# Substitutions in a minibinder against a bacterial gamma-glutamylcyclotransferase family protein

The target is a gamma-glutamylcyclotransferase family protein from bacteria.

Target sequence: MMETRARVFVYGTLRAGEPNHYLLHHHDLVARARTEAAFELVSLGAFPAMIAGGATAVVGEVYEIDPVTLAALDRLEGHPRFYQRAAIRLEDGDEVLAYLLSPEQARGRTRIPSGDWTDADRHKEDWR

Starting binder sequence: SPELEERIVAVRKAIQHLEYIEYDLEKHPEKFSKLSKKEQEELKKLVRKGIDILEKLIKILRAQ

Folding the sequences together gives this model.
């Protein structure tokens, strides 16, 4: 039953109500959460990226998932070639997995100061 | 390249979204009740064709 060993924090298109959420539809929401205020959120147009090394608390959702779903997320996010999956800390101190970009990958991208993709410019104008 | 990997991820996200629409057309046709049964079958065909095209696009992008 509870065979899943991973908790994943999702902050973009995998969130409830977002286009890719179906990948998580067999998994219940564990919590709505914010990261500690140690990140930046940027727009890549059609989807966002979280970067370590800032002062933003990123808004998202935590799901507890099995290894099959984790592999599917890795494929969707292009881990490790595009996003890097890494442990991050939430504001309550919990450690979870999340998909990050490096600062170099995010250079020149529009910042989302609220830390909340669902409140950001939903036009996705940086997509090409 | 970083730009190439970003484009591939974008296409994969689009494919996954289309697969969800395909799933809904099969399992939850009531969500499409404004469409006739014939129109729903046409939509299924279009969605599958879109997925196939995008998968081919990824293959071409990876050949670079």
């Amino acid at each position: 039953m509870m065979e899943t060993r991973a908790r994943v924090f999702v902050y973009g298109t995998l969130r409830a109500g977002e286009p890719n959420h179906y990948l998580l539809h067999h998994h219940d929401l564990v919590a709505r959460a914010r990261t500690e205020a140690a990140f930046e959120l940027v727009s890549l147009g059609a989807f966002p990226a979280m970067i370590a090394g800032g002062a933003t608390a990123v808004v998202g959702e935590v799901y507890e998932i099995d290894p099959v779903t984790l592999a599917a997320l890795d494929r969707l996010e292009g881990h490790p070639r595009f996003y890097q999956r890494a442990a991050i800390r939430l504001e309550d101190g919990d450690e979870v997995l999340a998909y990050l970009l490096s600062p170099e990958q995010a250079r020149g991208r529009t910042r989302i100061p609220s830390g909340d993709w669902t409140d950001a410019d939903r036009h996705k104008e940086d997509w090409r | 390249s970083p730009e190439l990997e970003e484009r591939i991820v974008a296409v994969r996200k689009a494919i996954q979204h289309l697969e969800y629409i395909e799933y809904d057309l099969e399992k939850h046709p009531e969500k499409f009740s404004k469409l006739s049964k014939k129109e729903q079958e046409e939509l299924k065909k279009l969605v599958r064709k879109g997925i196939d095209i995008l998968e081919k696009l990824i293959k071409i992008l990876r050949a670079q």

The structures and effects on binding described here come from a prediction model, so they are presumably sensible estimates, but none has been measured.

## Round 1: R7I

R7I, in the binder's first helix, is predicted to weaken binding greatly. Arg7 has no stable contact with the target, yet with isoleucine there the binder can no longer be placed reliably. The contacts do not explain the loss, and the starting sequence remains the working design.

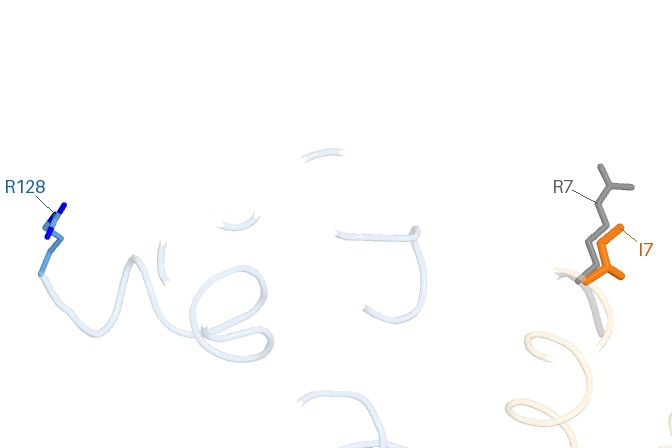
R7I near target Arg128, with the old side chain in gray, the new one in orange and the target's residues in blue. The close-ups each come from a single predicted structure, whose polar contacts are dashed; a bond that most other predictions lack is treated as absent in the text.

## Round 2: A10D

Predicted affinity falls steeply with A10D. The binder's Ala10 rests against target Phe47, whereas the aspartate variant finds no convincing binding mode. A carboxylate beside an aromatic ring probably gives up water without gaining a polar partner. Alanine stays.

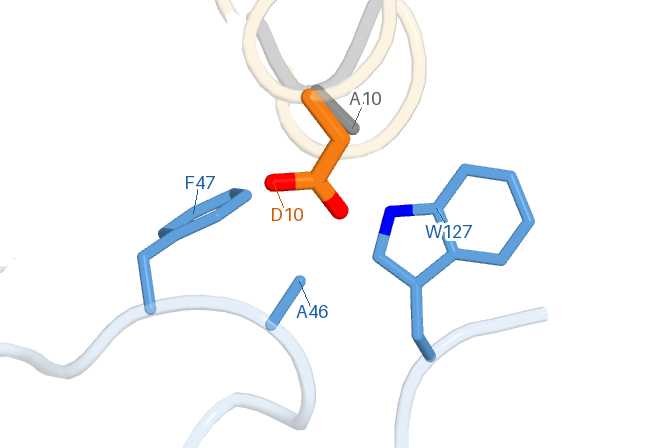
A10D laid onto the working design's pose, with target Ala46, Phe47 and Trp127.

## Round 3: E6I

E6I is expected to hurt badly. Glu6, early in the binder's first helix, lies against target Phe82 and forms a salt bridge with target Arg109. Isoleucine could offer a surface for the ring but cannot pair with the arginine, which may be why the modelled complex becomes uncertain. Glu6 is retained.

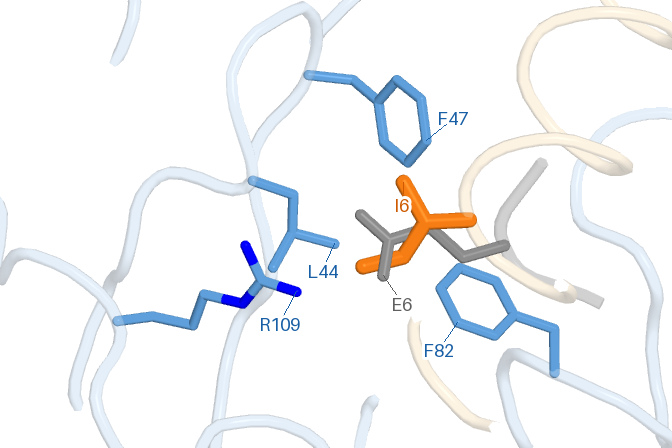
E6I with target Leu44, Phe47, Phe82 and Arg109.

## Round 4: Q16V

Q16V is predicted to strengthen binding. The binder's Gln16 sits against target Asn20, Leu23 and Leu76 and hydrogen-bonds to Asn20. Valine gives up that bond but keeps all three neighbours, and its compact, nonpolar side chain plausibly suits the two leucines.

Farther along the helix, binder Glu19 now touches target Tyr22 and binder Tyr23 reaches target His25, while binder His17 loses its hydrogen bond to the backbone of target Pro19. Val16 enters the working design.

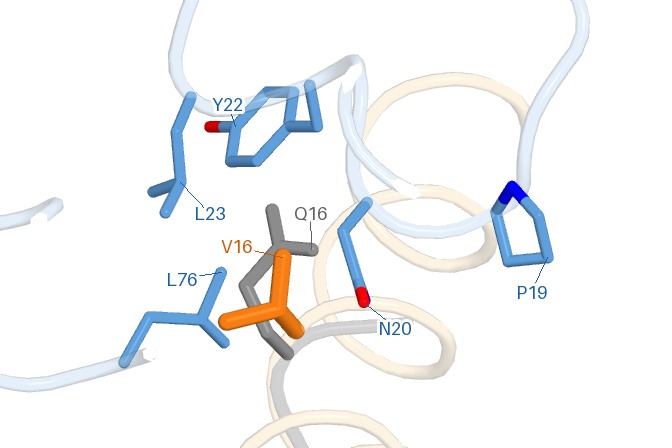
Q16V among target Pro19, Asn20, Tyr22, Leu23 and Leu76.

## Round 5: Y20M

Y20M leaves predicted affinity essentially unchanged. The binder's Tyr20 leans on target Tyr22, and methionine does the same, so this contact apparently does not need an aromatic ring on the binder's side. The substitution is not carried forward.

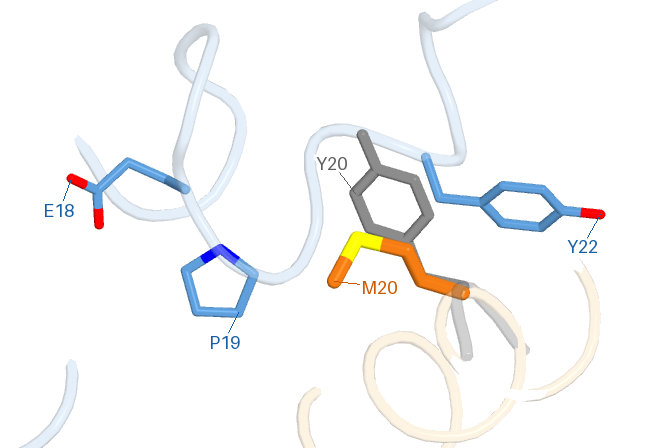
Y20M beside target Glu18, Pro19 and Tyr22.

## Round 6: V9I and R62D

Together, V9I and R62D are predicted to be very harmful. The binder's Val9 nestles against target Phe47, Glu77 and Phe82, while Arg62, on its second helix, lies near the similarly charged target Arg81. The double variant has no dependable placement on the target.

Aspartate should relieve the charge repulsion, so crowding by isoleucine's extra carbon is the more tempting explanation, but this round cannot separate the two substitutions. Neither is kept.

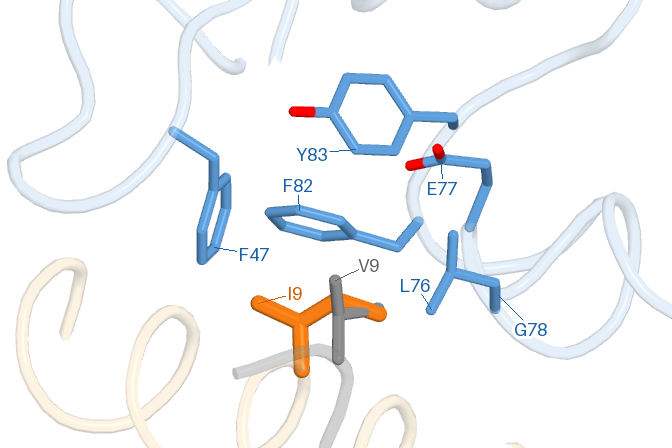
V9I with target Phe47, Leu76, Glu77, Gly78, Phe82 and Tyr83.

## Round 7: Y20G

Predicted affinity rises with Y20G. Where the binder's tyrosine lay against target Tyr22, glycine only grazes it, and binder Val9 also loses its contact with target Glu77. These losses do not account for a gain, and glycine usually makes a helix less stable. Removing the bulk might let the helix settle more comfortably, though that is conjecture. Gly20 joins Val16 in the working design.

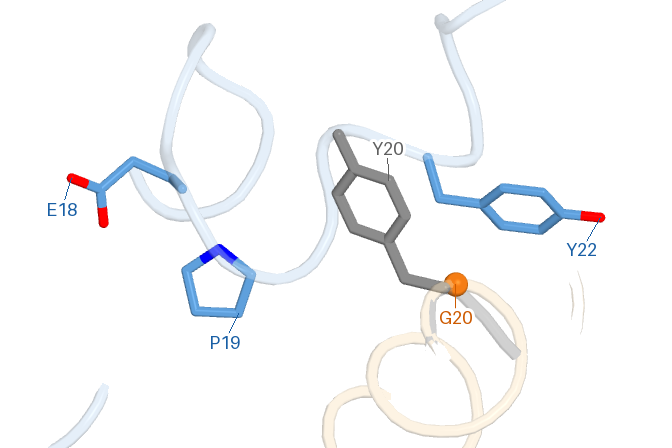
Y20G opposite target Glu18, Pro19 and Tyr22.

## Round 8: K13I

With K13I, predicted affinity is far lower. The binder's Lys13 forms a salt bridge with target Glu77, a hydrogen bond to Thr13 and a backbone hydrogen bond with Asn20, while lying against Asn20, Phe47 and Leu76. The isoleucine variant yields no trustworthy complex, probably because a short, branched hydrocarbon supplies neither the reach nor the charged tip of lysine. Lys13 stays.

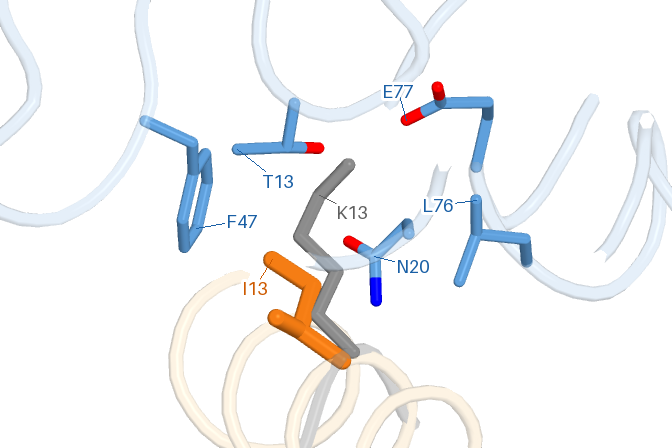
K13I laid onto the working design's pose, with target Thr13, Asn20, Phe47, Leu76 and Glu77.

## Round 9: I8K

I8K is predicted to be harmless, with no real gain. Neither isoleucine nor lysine at binder position 8 makes a lasting contact with the target. Elsewhere, binder Arg12 picks up a hydrogen bond to the backbone of target Arg75, and binder Arg62 is no longer close to target Arg81. Both shifts look favourable but bring no clear benefit here, and the working design keeps Ile8.

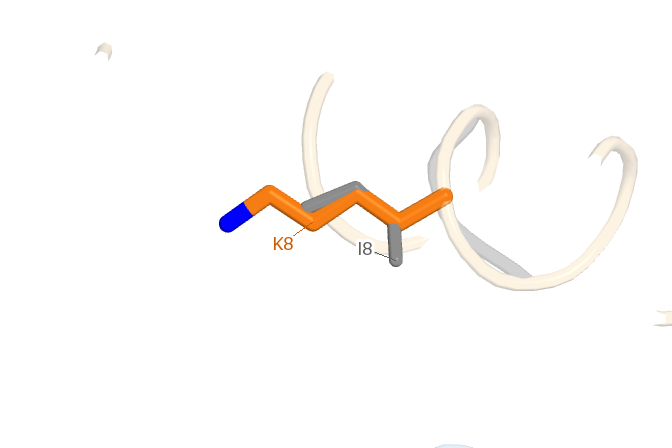
I8K, with no target residue near enough to be drawn.

## Round 10: V9A and E55F

Combining V9A with E55F is predicted to weaken binding severely. In the working design, Val9 contacts target Phe47 and Phe82, and Glu55 on the second helix just brushes target Arg75. After the substitutions, the binder's position is poorly defined. Alanine may be too small to engage both rings, although the bulky new phenylalanine could also be responsible. Both substitutions are dropped.

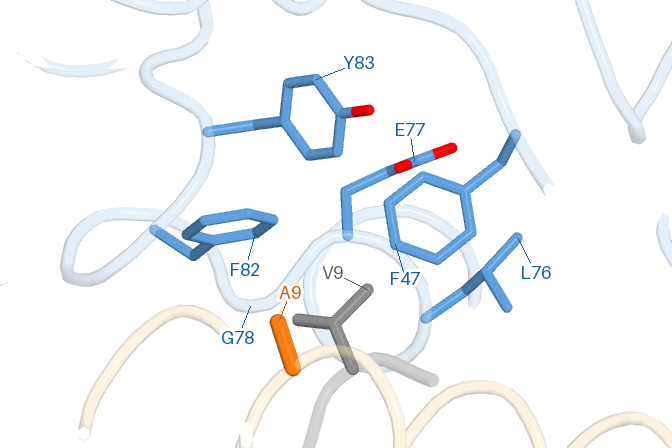
V9A with target Phe47, Leu76, Glu77, Gly78, Phe82 and Tyr83.

## Round 11: H17F

H17F is expected neither to help nor to hurt. The binder's His17 rests on target Pro19, and phenylalanine preserves that contact. The histidine's hydrogen bond already disappeared in round 4, so either flat ring seems able to do what remains. His17 is kept.

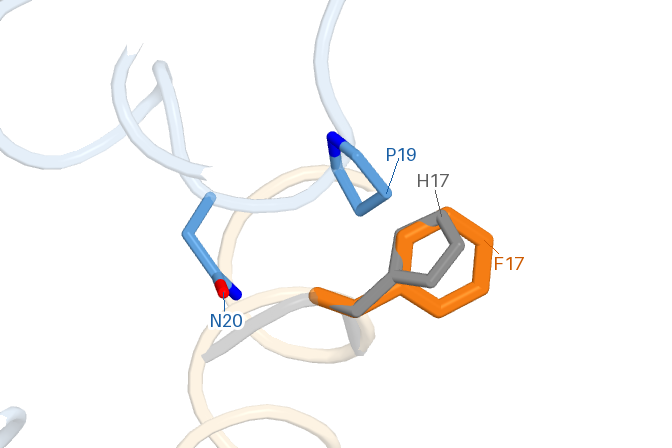
H17F next to target Pro19 and Asn20.

## Round 12: A10G and I53A

Predicted affinity holds about level with A10G and I53A. Losing the methyl group at binder position 10 leaves only a glancing contact with target Phe47, and position 53, on the second helix, has no consistent target contact before or after.

Unless the two effects cancel, the Ala10 contact is dispensable, which suggests that the trouble in round 2 comes from introducing aspartate. The working design is unchanged.

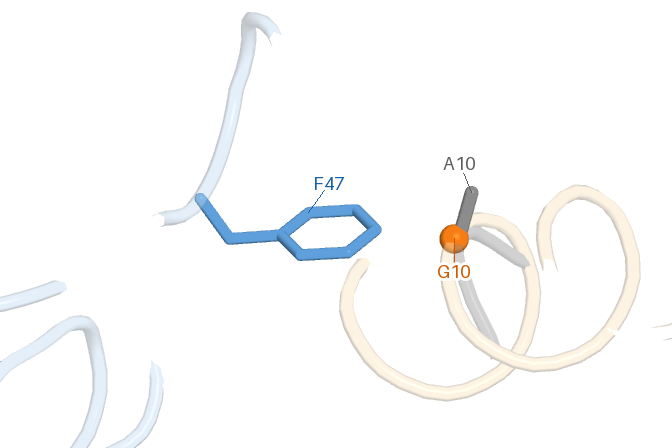
A10G beside target Phe47.

## Round 13: V16N

V16N makes little difference to predicted affinity. Asparagine at binder position 16 restores a hydrogen bond to target Asn20 and still touches Asn20 and Leu76, but it loses Leu23. The bond may compensate for the lost packing.

Since a polar residue does about as well as valine, the advantage over glutamine may owe more to shortness than to hydrophobicity. Val16 remains.

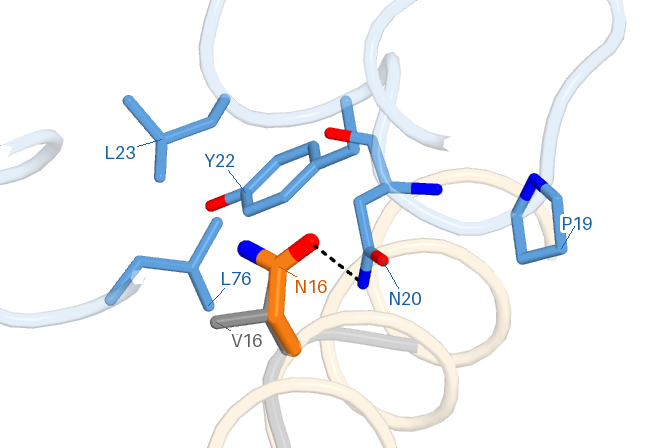
V16N among target Pro19, Asn20, Tyr22, Leu23 and Leu76.

## Round 14: E5P

The predicted effect of E5P on binding is neutral. Like the glutamate it replaces, proline lies against target Arg81 and Phe82, and binder Val9 regains its contact with target Glu77. Proline disrupts the middle of a helix but is often tolerated near the beginning, which probably applies here. The working design retains Glu5.

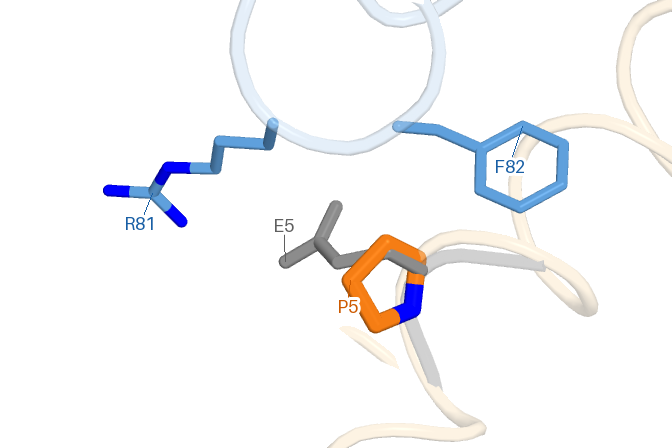
E5P against target Arg81 and Phe82.

## Round 15: I58L and R62E

I58L and R62E, both on the binder's second helix, are together expected to help. Ile58 has no persistent target contact, whereas leucine lightly touches target Arg75. Glutamate at position 62 removes a positive charge from near target Arg81 without making a stable contact of its own.

On the first helix, Val9 again meets target Glu77, Arg12 hydrogen-bonds to the backbone of target Arg75, and Glu5 has a salt bridge with target Arg81. Relief of repulsion is a plausible contributor, but round 9 loses the same charge pairing without a gain, and neither substitution is tested alone. Both pass into the working design.

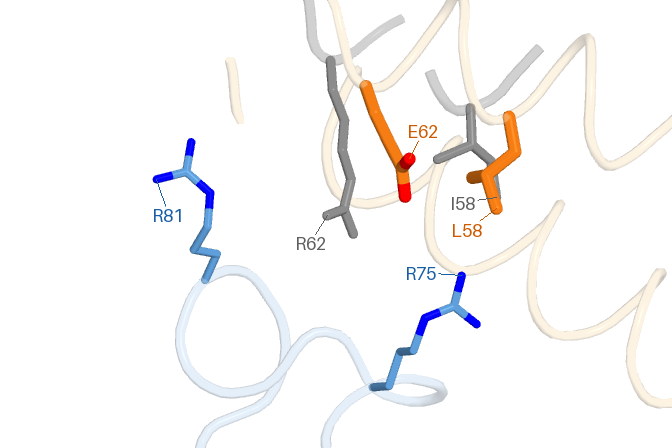
R62E and I58L with target Arg75 and Arg81.

## Round 16: E5L and V16E

Predicted affinity falls when E5L is paired with V16E. Leucine at binder position 5 still contacts target Arg81 and Phe82 but cannot form the salt bridge. Glutamate at position 16 loses target Asn20 and puts a charge against Leu23 and Leu76. Binder Val9 also parts from target Glu77, and binder Glu19 from target Tyr22.

Either the missing ion pair or the longer, charged side chain between the leucines could be at fault. Neither substitution is adopted.

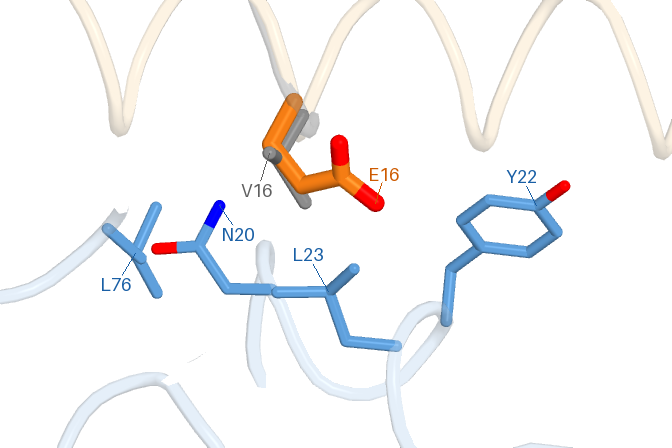
V16E with target Asn20, Tyr22, Leu23 and Leu76.

## Round 17: K13E

K13E is predicted to weaken binding sharply. The new glutamate hydrogen-bonds to target Thr13 and Asn20 and lies against Thr13, Phe47 and Leu76, and binder His17 even gains a backbone hydrogen bond with Asn20. However, the lysine's salt bridge to target Glu77 is replaced by two negative charges close together.

Taken with K13I, this suggests that packing and hydrogen bonds cannot stand in for the positive charge. The working design keeps its lysine.

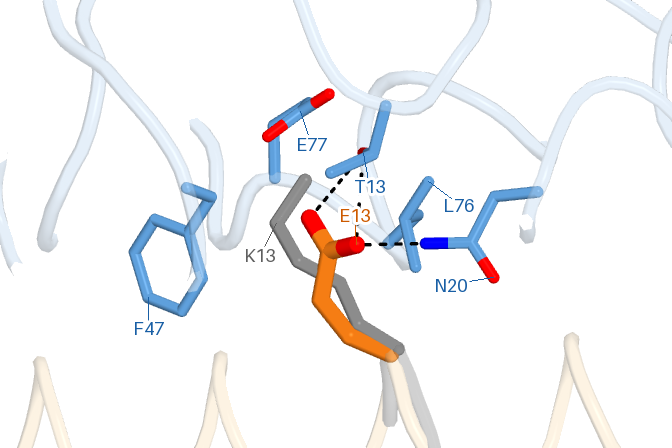
K13E among target Thr13, Asn20, Phe47, Leu76 and Glu77.

## Round 18: V9F

V9F brings a large drop in predicted affinity. The binder's valine fits against target Phe47, Glu77 and Phe82, while the phenylalanine variant cannot be positioned with any assurance. The ring is probably too big for the space. A close size requirement would also fit the isoleucine and alanine variants, though each of those carries a second substitution. Val9 stays.

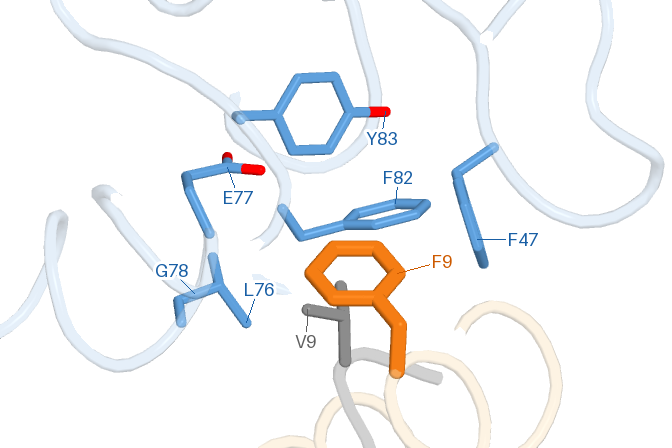
V9F with target Phe47, Leu76, Glu77, Gly78, Phe82 and Tyr83.

## The final design and what the target wants

The best design overall is the one from round 15, carrying Q16V, Y20G, I58L and R62E. Its predicted affinity is far higher than that of the starting binder, and its interface is modelled with confidence.

Final binder sequence: SPELEERIVAVRKAIVHLEGIEYDLEKHPEKFSKLSKKEQEELKKLVRKGIDILEKLLKILEAQ

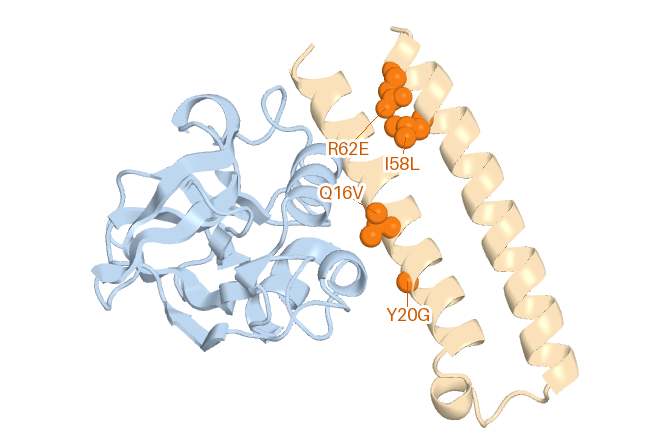
The final complex, with the target in pale blue, the binder in pale orange and the side chains that differ from the start as orange spheres.

The predictions favour an interface carried by the binder's first helix, especially positions 6, 9 and 13. Position 13 calls for lysine, whose hydrocarbon stem can lie along target Phe47 and Leu76 while its tip reaches Glu77 and Thr13. Position 9 favours valine against target Phe47 and Phe82, and position 6 a glutamate that pairs with target Arg109.

Around this core, binder position 16 does best with a short side chain, either valine or asparagine, facing target Asn20 and Leu76. Position 10 accepts small, uncharged residues, and at position 20 glycine is preferred to tyrosine or methionine for reasons the contacts leave open. Positions 5, 8 and 17 tolerate proline, lysine and phenylalanine, respectively. On the second helix, Leu58 and Glu62 are favoured as a pair on the side facing target Arg75 and Arg81.

The predictions argue against removing or reversing the binder's charge at position 13, putting a bulky ring at position 9, placing an acid at position 10 or trading Glu6 for isoleucine. They also favour keeping Arg7, whose replacement by isoleucine is predicted to be costly even though it has no stable contact with the target.